The surface this binder covers belongs to a bacterial DUF192 domain-containing protein. It combines a short helical stretch with neighbouring loops rich in aromatic and other nonpolar side chains.

Target sequence: MVGTSGDYLVAFNRSRQREIAAKVLKAEDYQSRSQGLLGKGAMDPQEGLWIIPCPMIHTFFMKFAIDVLFLNRDLKVVRVMENLRPWRLSPWVFKAHSVLELAAGTVGGLTCVGDQIEIR

Starting binder, a 64-residue minibinder: MLSDEDIENLVSRILSAAGSNSASAREKLVEAFEEQRRIYEEMGDDDTADQLRRLLAKIEARLR

A model of the two together, with the target as the first chain:
């Protein structure tokens, strides 16, 4: 299982002074990074999955689209993918160290490349 | 560039998601890889296309 109860993080866009998602789980061990969002039927607007390290993502066998922020080591956005549909592979983003996966529509054109993210 | 370890881990995760029991699902996966590699090449994203080529080679080796 990707998430555990009780340890949600909040993703906040410092550049825009806007909360991105309040129910973010961190996936940093091999099993959680491998599981990702597989098996989920949907994703609530407040949910997020921060996968670290993450060189590239895929959506094979997923059941819903997601928004993705690719983040460098300083948590600055280096690539945005909105509405990444199932059965896709992301580009390889050499500047990225981690990704933040969000419910489709969460980015909504409001978080852009260069924005500074905080995940606390 | 993805390290050799990163490539192997990603291949293992993708094939695990496909399941060990369905040759048809694996064939669809390979076809999707090839389609998206071509798309990235046409877009000029040679770095992504190269990583997809490396991933596909590993997937095909495991399917033998």
């Amino acid at each position: 299982m990707v998430g555990t109860s009780g340890d949600y993080l909040v993703a906040f866009n410092r550049s825009r002074q806007r909360e991105i998602a309040a129910k973010v789980l961190k996936a940093e061990d091999y099993q959680s990074r491998s599981q990702g969002l597989l098996g989920k039927g949907a994703m609530d607007p407040q949910e997020g999955l921060w996968i670290i390290p993450c060189p590239m993502i895929h959506t094979f066998f997923m059941k819903f689209a997601i928004d993705v922020l690719f983040l460098n080591r300083d948590l600055k956005v280096v690539r945005v993918m909105e509405n990444l549909r199932p059965w896709r592979l992301s580009p390889w983003v050499f500047k990225a160290h981690s990704v933040l996966e969000l419910a489709a529509g969460t980015v909504g054109g409001l978080t852009c490349v260069g924005d500074q993210i905080e995940i606390r | 560039m993805l390290s050799d370890e990163d490539i192997e881990n990603l291949v293992s995760r993708i094939l695990s998601a496909a399941g060990s029991n369905s040759a048809s699902a694996r064939e669809k996966l390979v076809e999707a890889f090839e389609e998206q590699r071509r798309i990235y090449e046409e877009m000029g994203d040679d770095d992504t296309a190269d990583q997809l080529r490396r991933l596909l080679a590993k997937i095909e080796a495991r399917l033998r």

All structures and effects described here come from computational prediction rather than measurement. Each mutant alters the template, meaning the best binder so far, which is initially the starting sequence.

## Mutant 1

Do leucine 2 to methionine and alanine 18 to arginine together make this a better binder?

Result: Yes, they are predicted to, and this mutant becomes the template. The starting binder has no reliable placement on the target. Now Met2 rests against target Met56 and Trp92, while Arg18 grazes target Phe61. Flexible, nonpolar methionine plausibly suits its patch, but neither loop mutation can be credited alone.

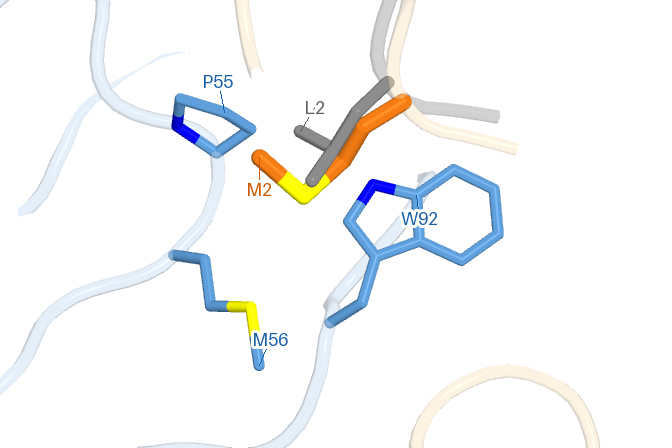
Leucine 2 to methionine near target Pro55, Met56 and Trp92, with the old side chain gray, the new one orange and target residues blue. These views use one predicted model apiece and draw its polar contacts as dashes; a bond that most other predictions lack is treated as absent in the text.

## Mutant 2

Does methionine 1 to arginine compromise binding?

Result: Yes, predicted binding is compromised, so the template stays. Met1, at the binder's tip, only brushes target Trp92, yet with arginine the binder's placement becomes uncertain. So faint a contact does not readily explain the loss.

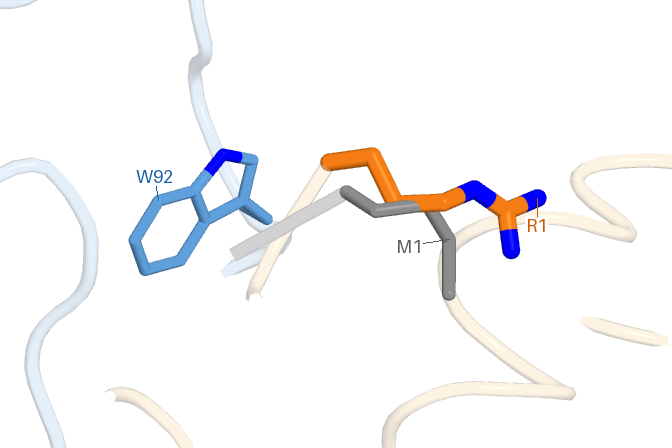
Methionine 1 to arginine, with target Trp92.

## Mutant 3

Does tyrosine 40 to arginine push affinity up or down?

Result: Far down, by prediction, and the mutation is dropped. Tyr40, in the binder's second helix, hydrogen-bonds to the backbone of target Leu89 and leans on target Pro91. Arginine leaves no dependable complex. It can donate hydrogen bonds, but probably cannot replace a flat ring lying against proline.

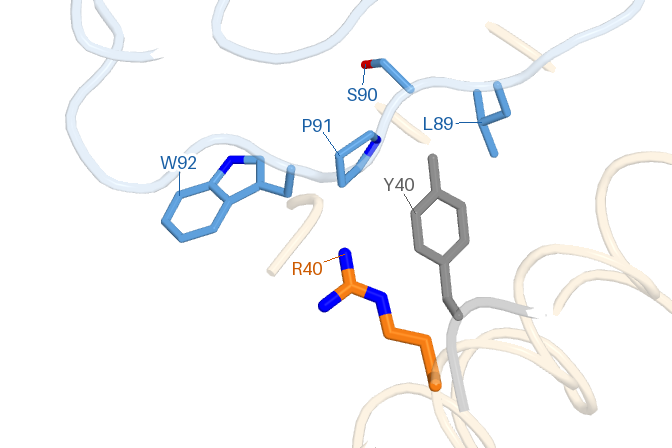
Tyrosine 40 to arginine, with target Leu89, Ser90, Pro91 and Trp92.

## Mutant 4

Is the glutamine 36 to alanine mutant predicted to be the better binder?

Result: No, it is predicted to be far worse and is discarded. From the second helix, Gln36 hydrogen-bonds to the backbone of target Trp87 and Leu89 and lies against target Arg88. Alanine has neither the reach nor the amide, which likely explains why the binder no longer finds a clear position.

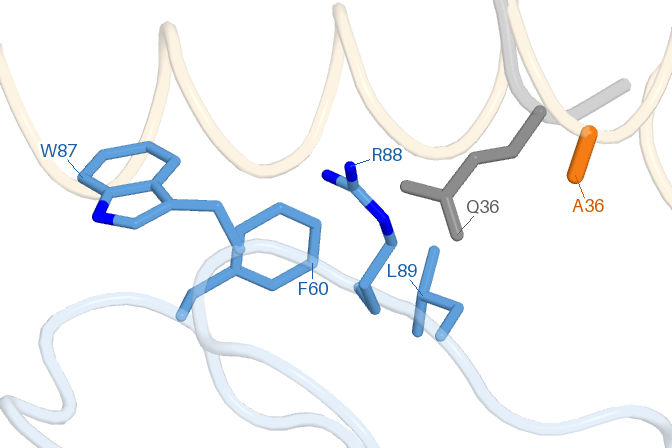
Glutamine 36 to alanine, laid onto the earlier design's pose, with target Phe60, Trp87, Arg88 and Leu89.

## Mutant 5

How does arginine 13 to asparagine affect recognition of the target?

Result: Modelled recognition suffers, and the template is unchanged. Arg13, in the first helix, hydrogen-bonds to the backbone of target Arg33 and Met56 and presses against target Arg33 and Ser34. With asparagine the docking is uncertain. Its shorter side chain may occupy space without reaching the same partners.

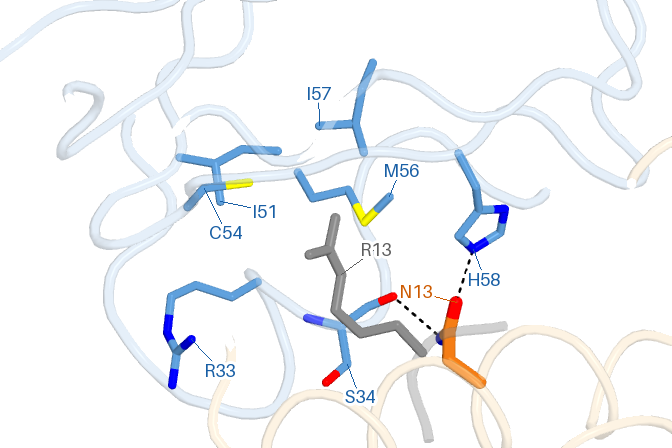
Arginine 13 to asparagine, with target residues including Arg33, Ser34 and Met56.

## Mutant 6

Does arginine 13 to aspartate compromise binding relative to the template?

Result: Yes, severely in the prediction, so it is not kept. No reliable arrangement replaces Arg13's contacts. Aspartate cannot donate hydrogen bonds to backbone carbonyls, and its negative charge may be repelled by them despite target Arg33 nearby.

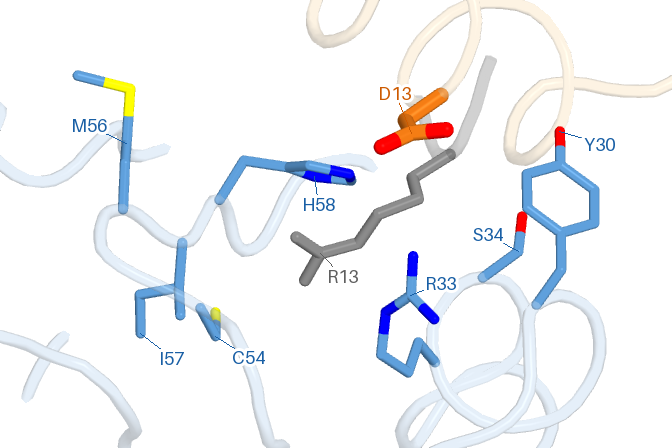
Arginine 13 to aspartate, with target residues including Arg33, Ser34 and Met56.

## Mutant 7

Does phenylalanine 33 to leucine make this a better binder?

Result: No, a worse one by prediction, and phenylalanine stays. Binder Phe33, in the second helix, nestles against target Phe60 and Leu89. With leucine the complex is poorly defined, suggesting that the ring's size or shape matters as well as its nonpolar character.

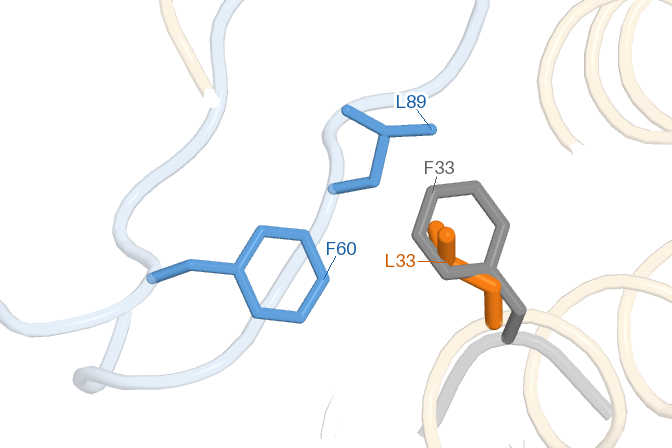
Phenylalanine 33 to leucine, with target Phe60 and Leu89.

## Mutant 8

Is binding compromised by arginine 18 to proline?

Result: No, predicted binding strengthens, and this becomes the template. Arg18 only skims target Phe61, and Pro18 makes no lasting contact, so contacts do not explain the gain. Proline may stiffen the loop after the first helix in a useful shape.

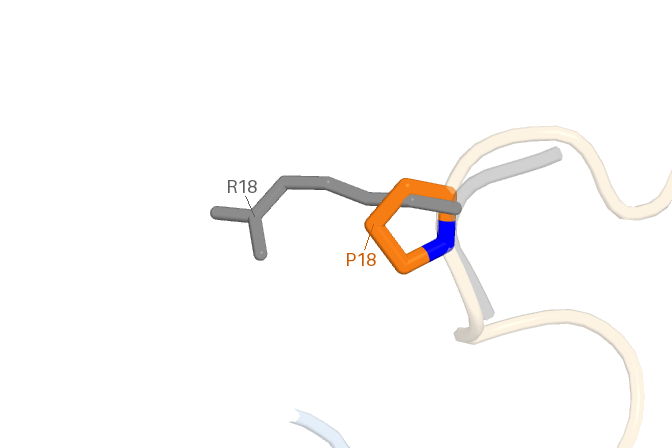
Arginine 18 to proline, with no target residue close enough to draw.

## Mutant 9

Which way does leucine 29 to asparagine push affinity?

Result: Predicted affinity falls sharply, and the template stands. Leu29, in the second helix, sits against the rings of target Phe60, Phe61 and Trp87. With asparagine the binder has no settled placement, probably because a polar amide is costly to bury among aromatic groups.

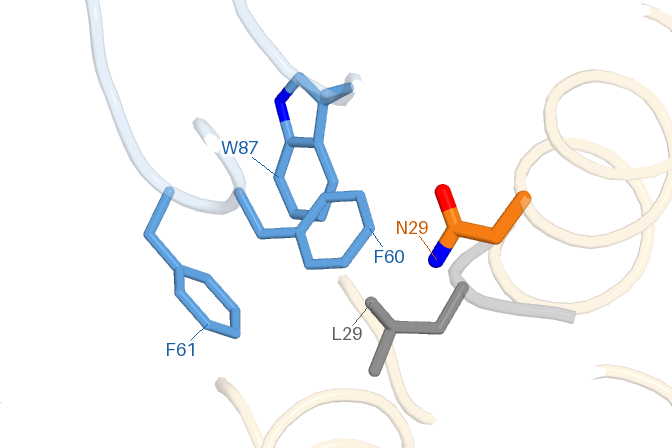
Leucine 29 to asparagine, with target Phe60, Phe61 and Trp87.

## Mutant 10

Is the arginine 13 to glycine mutant predicted to be the better binder?

Result: Yes, far better, and it becomes the template. Arginine's hydrogen bond to the target Arg33 backbone and its contacts with target Arg33 and Ser34 give way to a hydrogen bond from Gly13's backbone to target Ser34. Elsewhere in the binder, Glu5 gains a salt bridge with target Arg33, Asp6 meets target Pro55, and Glu8's backbone hydrogen-bonds to target Tyr30.

Removing the side chain seems to let the first helix settle closer. Asparagine and aspartate presumably give up arginine's reach without freeing enough room.

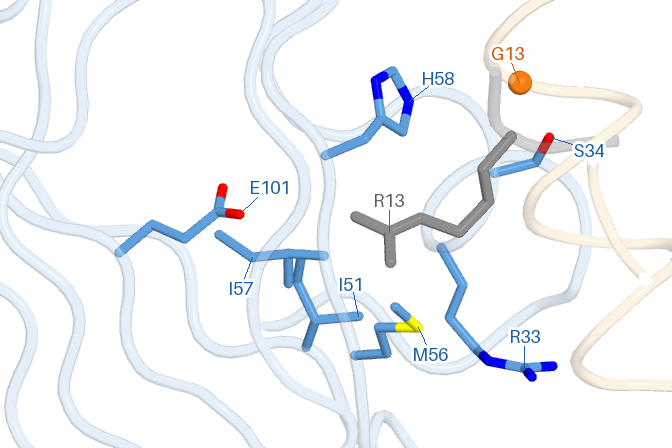
Arginine 13 to glycine, with target residues including Arg33, Ser34 and His58.

## Mutant 11

What does asparagine 9 to aspartate do to recognition?

Result: Recognition is predicted to suffer, so asparagine stays. Asn9, in the first helix, hydrogen-bonds to the backbone of target Tyr30 and Ser34 and fits against both and target Arg33. Asp9 merely touches that tyrosine. Binder Glu5 loses its salt bridge, and binder Glu8 and Ser12 lose their hydrogen bonds to target Tyr30. The amide's ability to donate hydrogen bonds probably anchors this stretch.

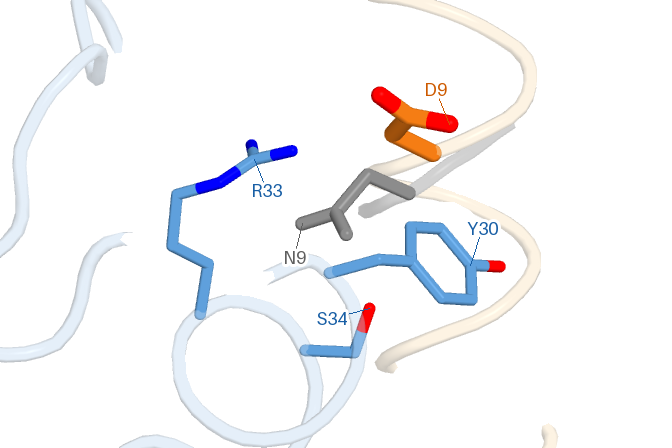
Asparagine 9 to aspartate, with target Tyr30, Arg33 and Ser34.

## Mutant 12

Do leucine 10 to phenylalanine and alanine 17 to methionine compromise binding relative to the template?

Result: Yes, the pair is predicted to, and neither is kept. Leu10, in the first helix, contacts target Met56 and His58, and Phe10 adds target Tyr30, Ile57 and Leu89. Loop residue 17 keeps target Phe61 but trades target Leu38 for Ser34. Binder Met2 leaves target Pro55 and Met56, and the Glu5 salt bridge breaks. The added bulk may shift the helix, though this mutant cannot apportion blame.

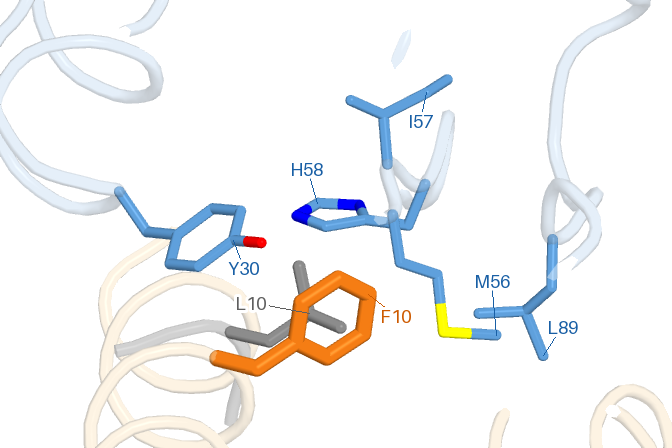
Leucine 10 to phenylalanine, with target Tyr30, Met56, Ile57, His58 and Leu89.

## Mutant 13

Do leucine 10 to phenylalanine and lysine 28 to glutamate make this a better binder?

Result: No, it is modelled as worse, and the template holds. Residue 28, in the second helix, touches target Trp87 with either charge. Phe10 again reaches target Ile57 and Leu89, while the contacts that binder Glu5, Asp6 and Glu8 gained with Gly13 disappear. The losses lie near Phe10, but the effects remain entangled.

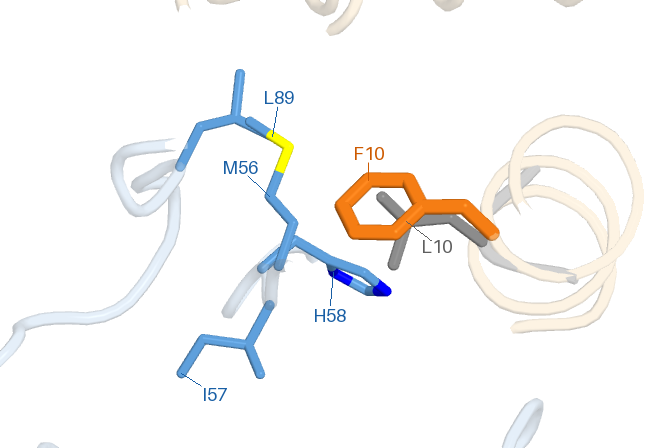
Leucine 10 to phenylalanine, with target Met56, Ile57, His58 and Leu89.

## Mutant 14

Does leucine 10 to phenylalanine alone compromise binding?

Result: Yes, predicted binding is badly compromised, and leucine stays. The ring adds target Ile57 and Leu89, but binder Met2 and Asp6 lose target Pro55, and the Glu5 salt bridge goes again. Phenylalanine appears to wedge the first helix out of position despite touching more. The accompanying mutations in the previous pairs may have softened that cost.

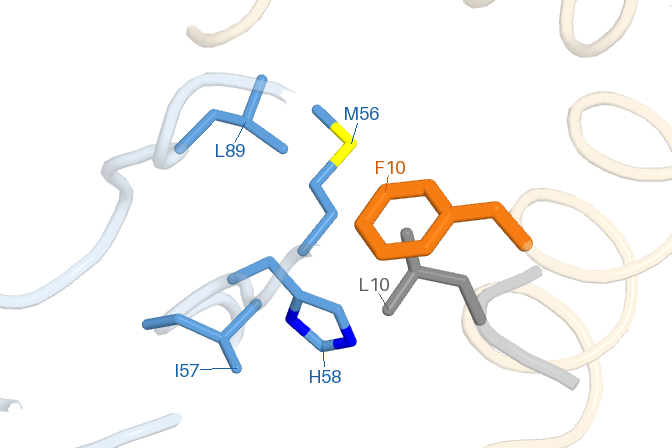
Leucine 10 to phenylalanine, with target Met56, Ile57, His58 and Leu89.

## Mutant 15

Does arginine 37 to leucine move affinity up or down?

Result: Neither, the prediction suggests, so the template is retained. Neither side chain at this second-helix position steadily touches the target, which probably explains the tolerance. A few contacts shift elsewhere, including the loss of binder Gln36's hydrogen bond to target Trp87, with little net effect.

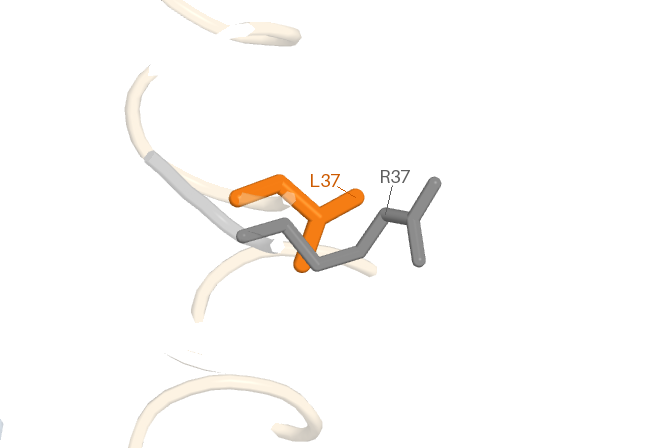
Arginine 37 to leucine, with no target residue close enough to draw.

## Mutant 16

Is the leucine 55 to valine mutant predicted to be the better binder?

Result: No, it is predicted worse and is set aside. Binder Leu55 reaches from the third helix to target Met56. Valine loses that contact, and so does binder Leu10. The shorter side chain likely loosens the nonpolar cluster around that methionine.

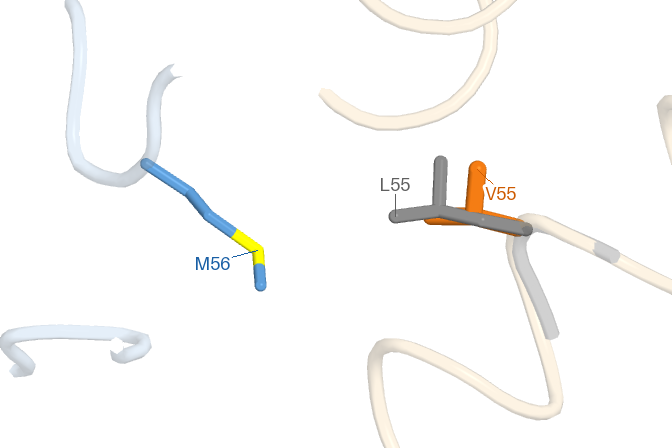
Leucine 55 to valine, with target Met56.

## Mutant 17

How does alanine 25 to glycine affect recognition?

Result: Computed recognition suffers, and alanine is retained. Ala25, in the second helix, sets its methyl group against target Phe61. Glycine only grazes target Phe61 and Trp87, and the binder's Glu5 salt bridge is lost. Removing the methyl may leave a gap and make the helix less stable.

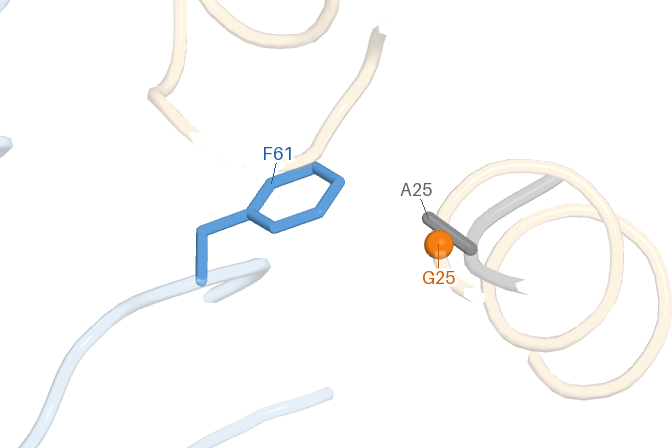
Alanine 25 to glycine, with target Phe61.

## What this target wants

The best design is mutant 10, carrying Met2, Gly13 and Pro18. Its modelled interface is confident, and it is predicted to bind far better than the start.

Final sequence: MMSDEDIENLVSGILSAPGSNSASAREKLVEAFEEQRRIYEEMGDDDTADQLRRLLAKIEARLR

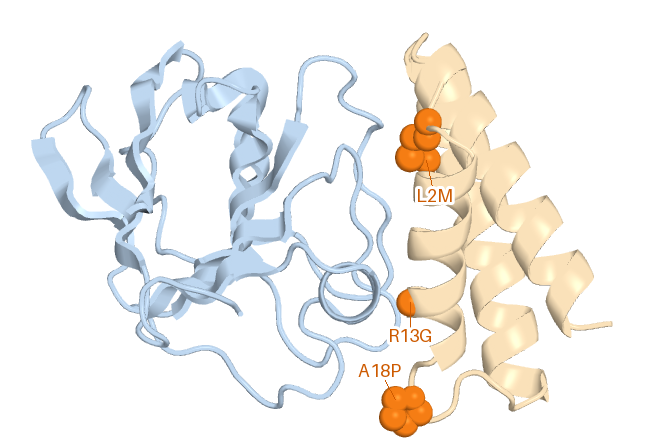
The whole final complex, with the target pale blue, the binder pale orange and side chains that differ from the start as orange spheres.

The predictions favor a first helix that fits closely against target Tyr30, Arg33 and Ser34, with glycine at binder position 13, a hydrogen-donating amide at 9 and leucine at 10. Binder Glu5 forms a salt bridge in that arrangement, and proline suits loop position 18.

They also favor nonpolar cover for the target's loops: binder Ala25, Leu29 and Phe33 over the aromatic patch around target Phe60, and binder Met2 and Leu55 against target Met56. Binder Gln36 and Tyr40 supply hydrogen bonds to the exposed backbone around target Leu89, while position 37 tolerates leucine.

The changes to avoid, by these predictions, are aspartate at binder position 9 or 13, asparagine at 13 or 29, arginine at 1 or 40, an aromatic ring at 10, and smaller side chains at 25, 33, 36 or 55.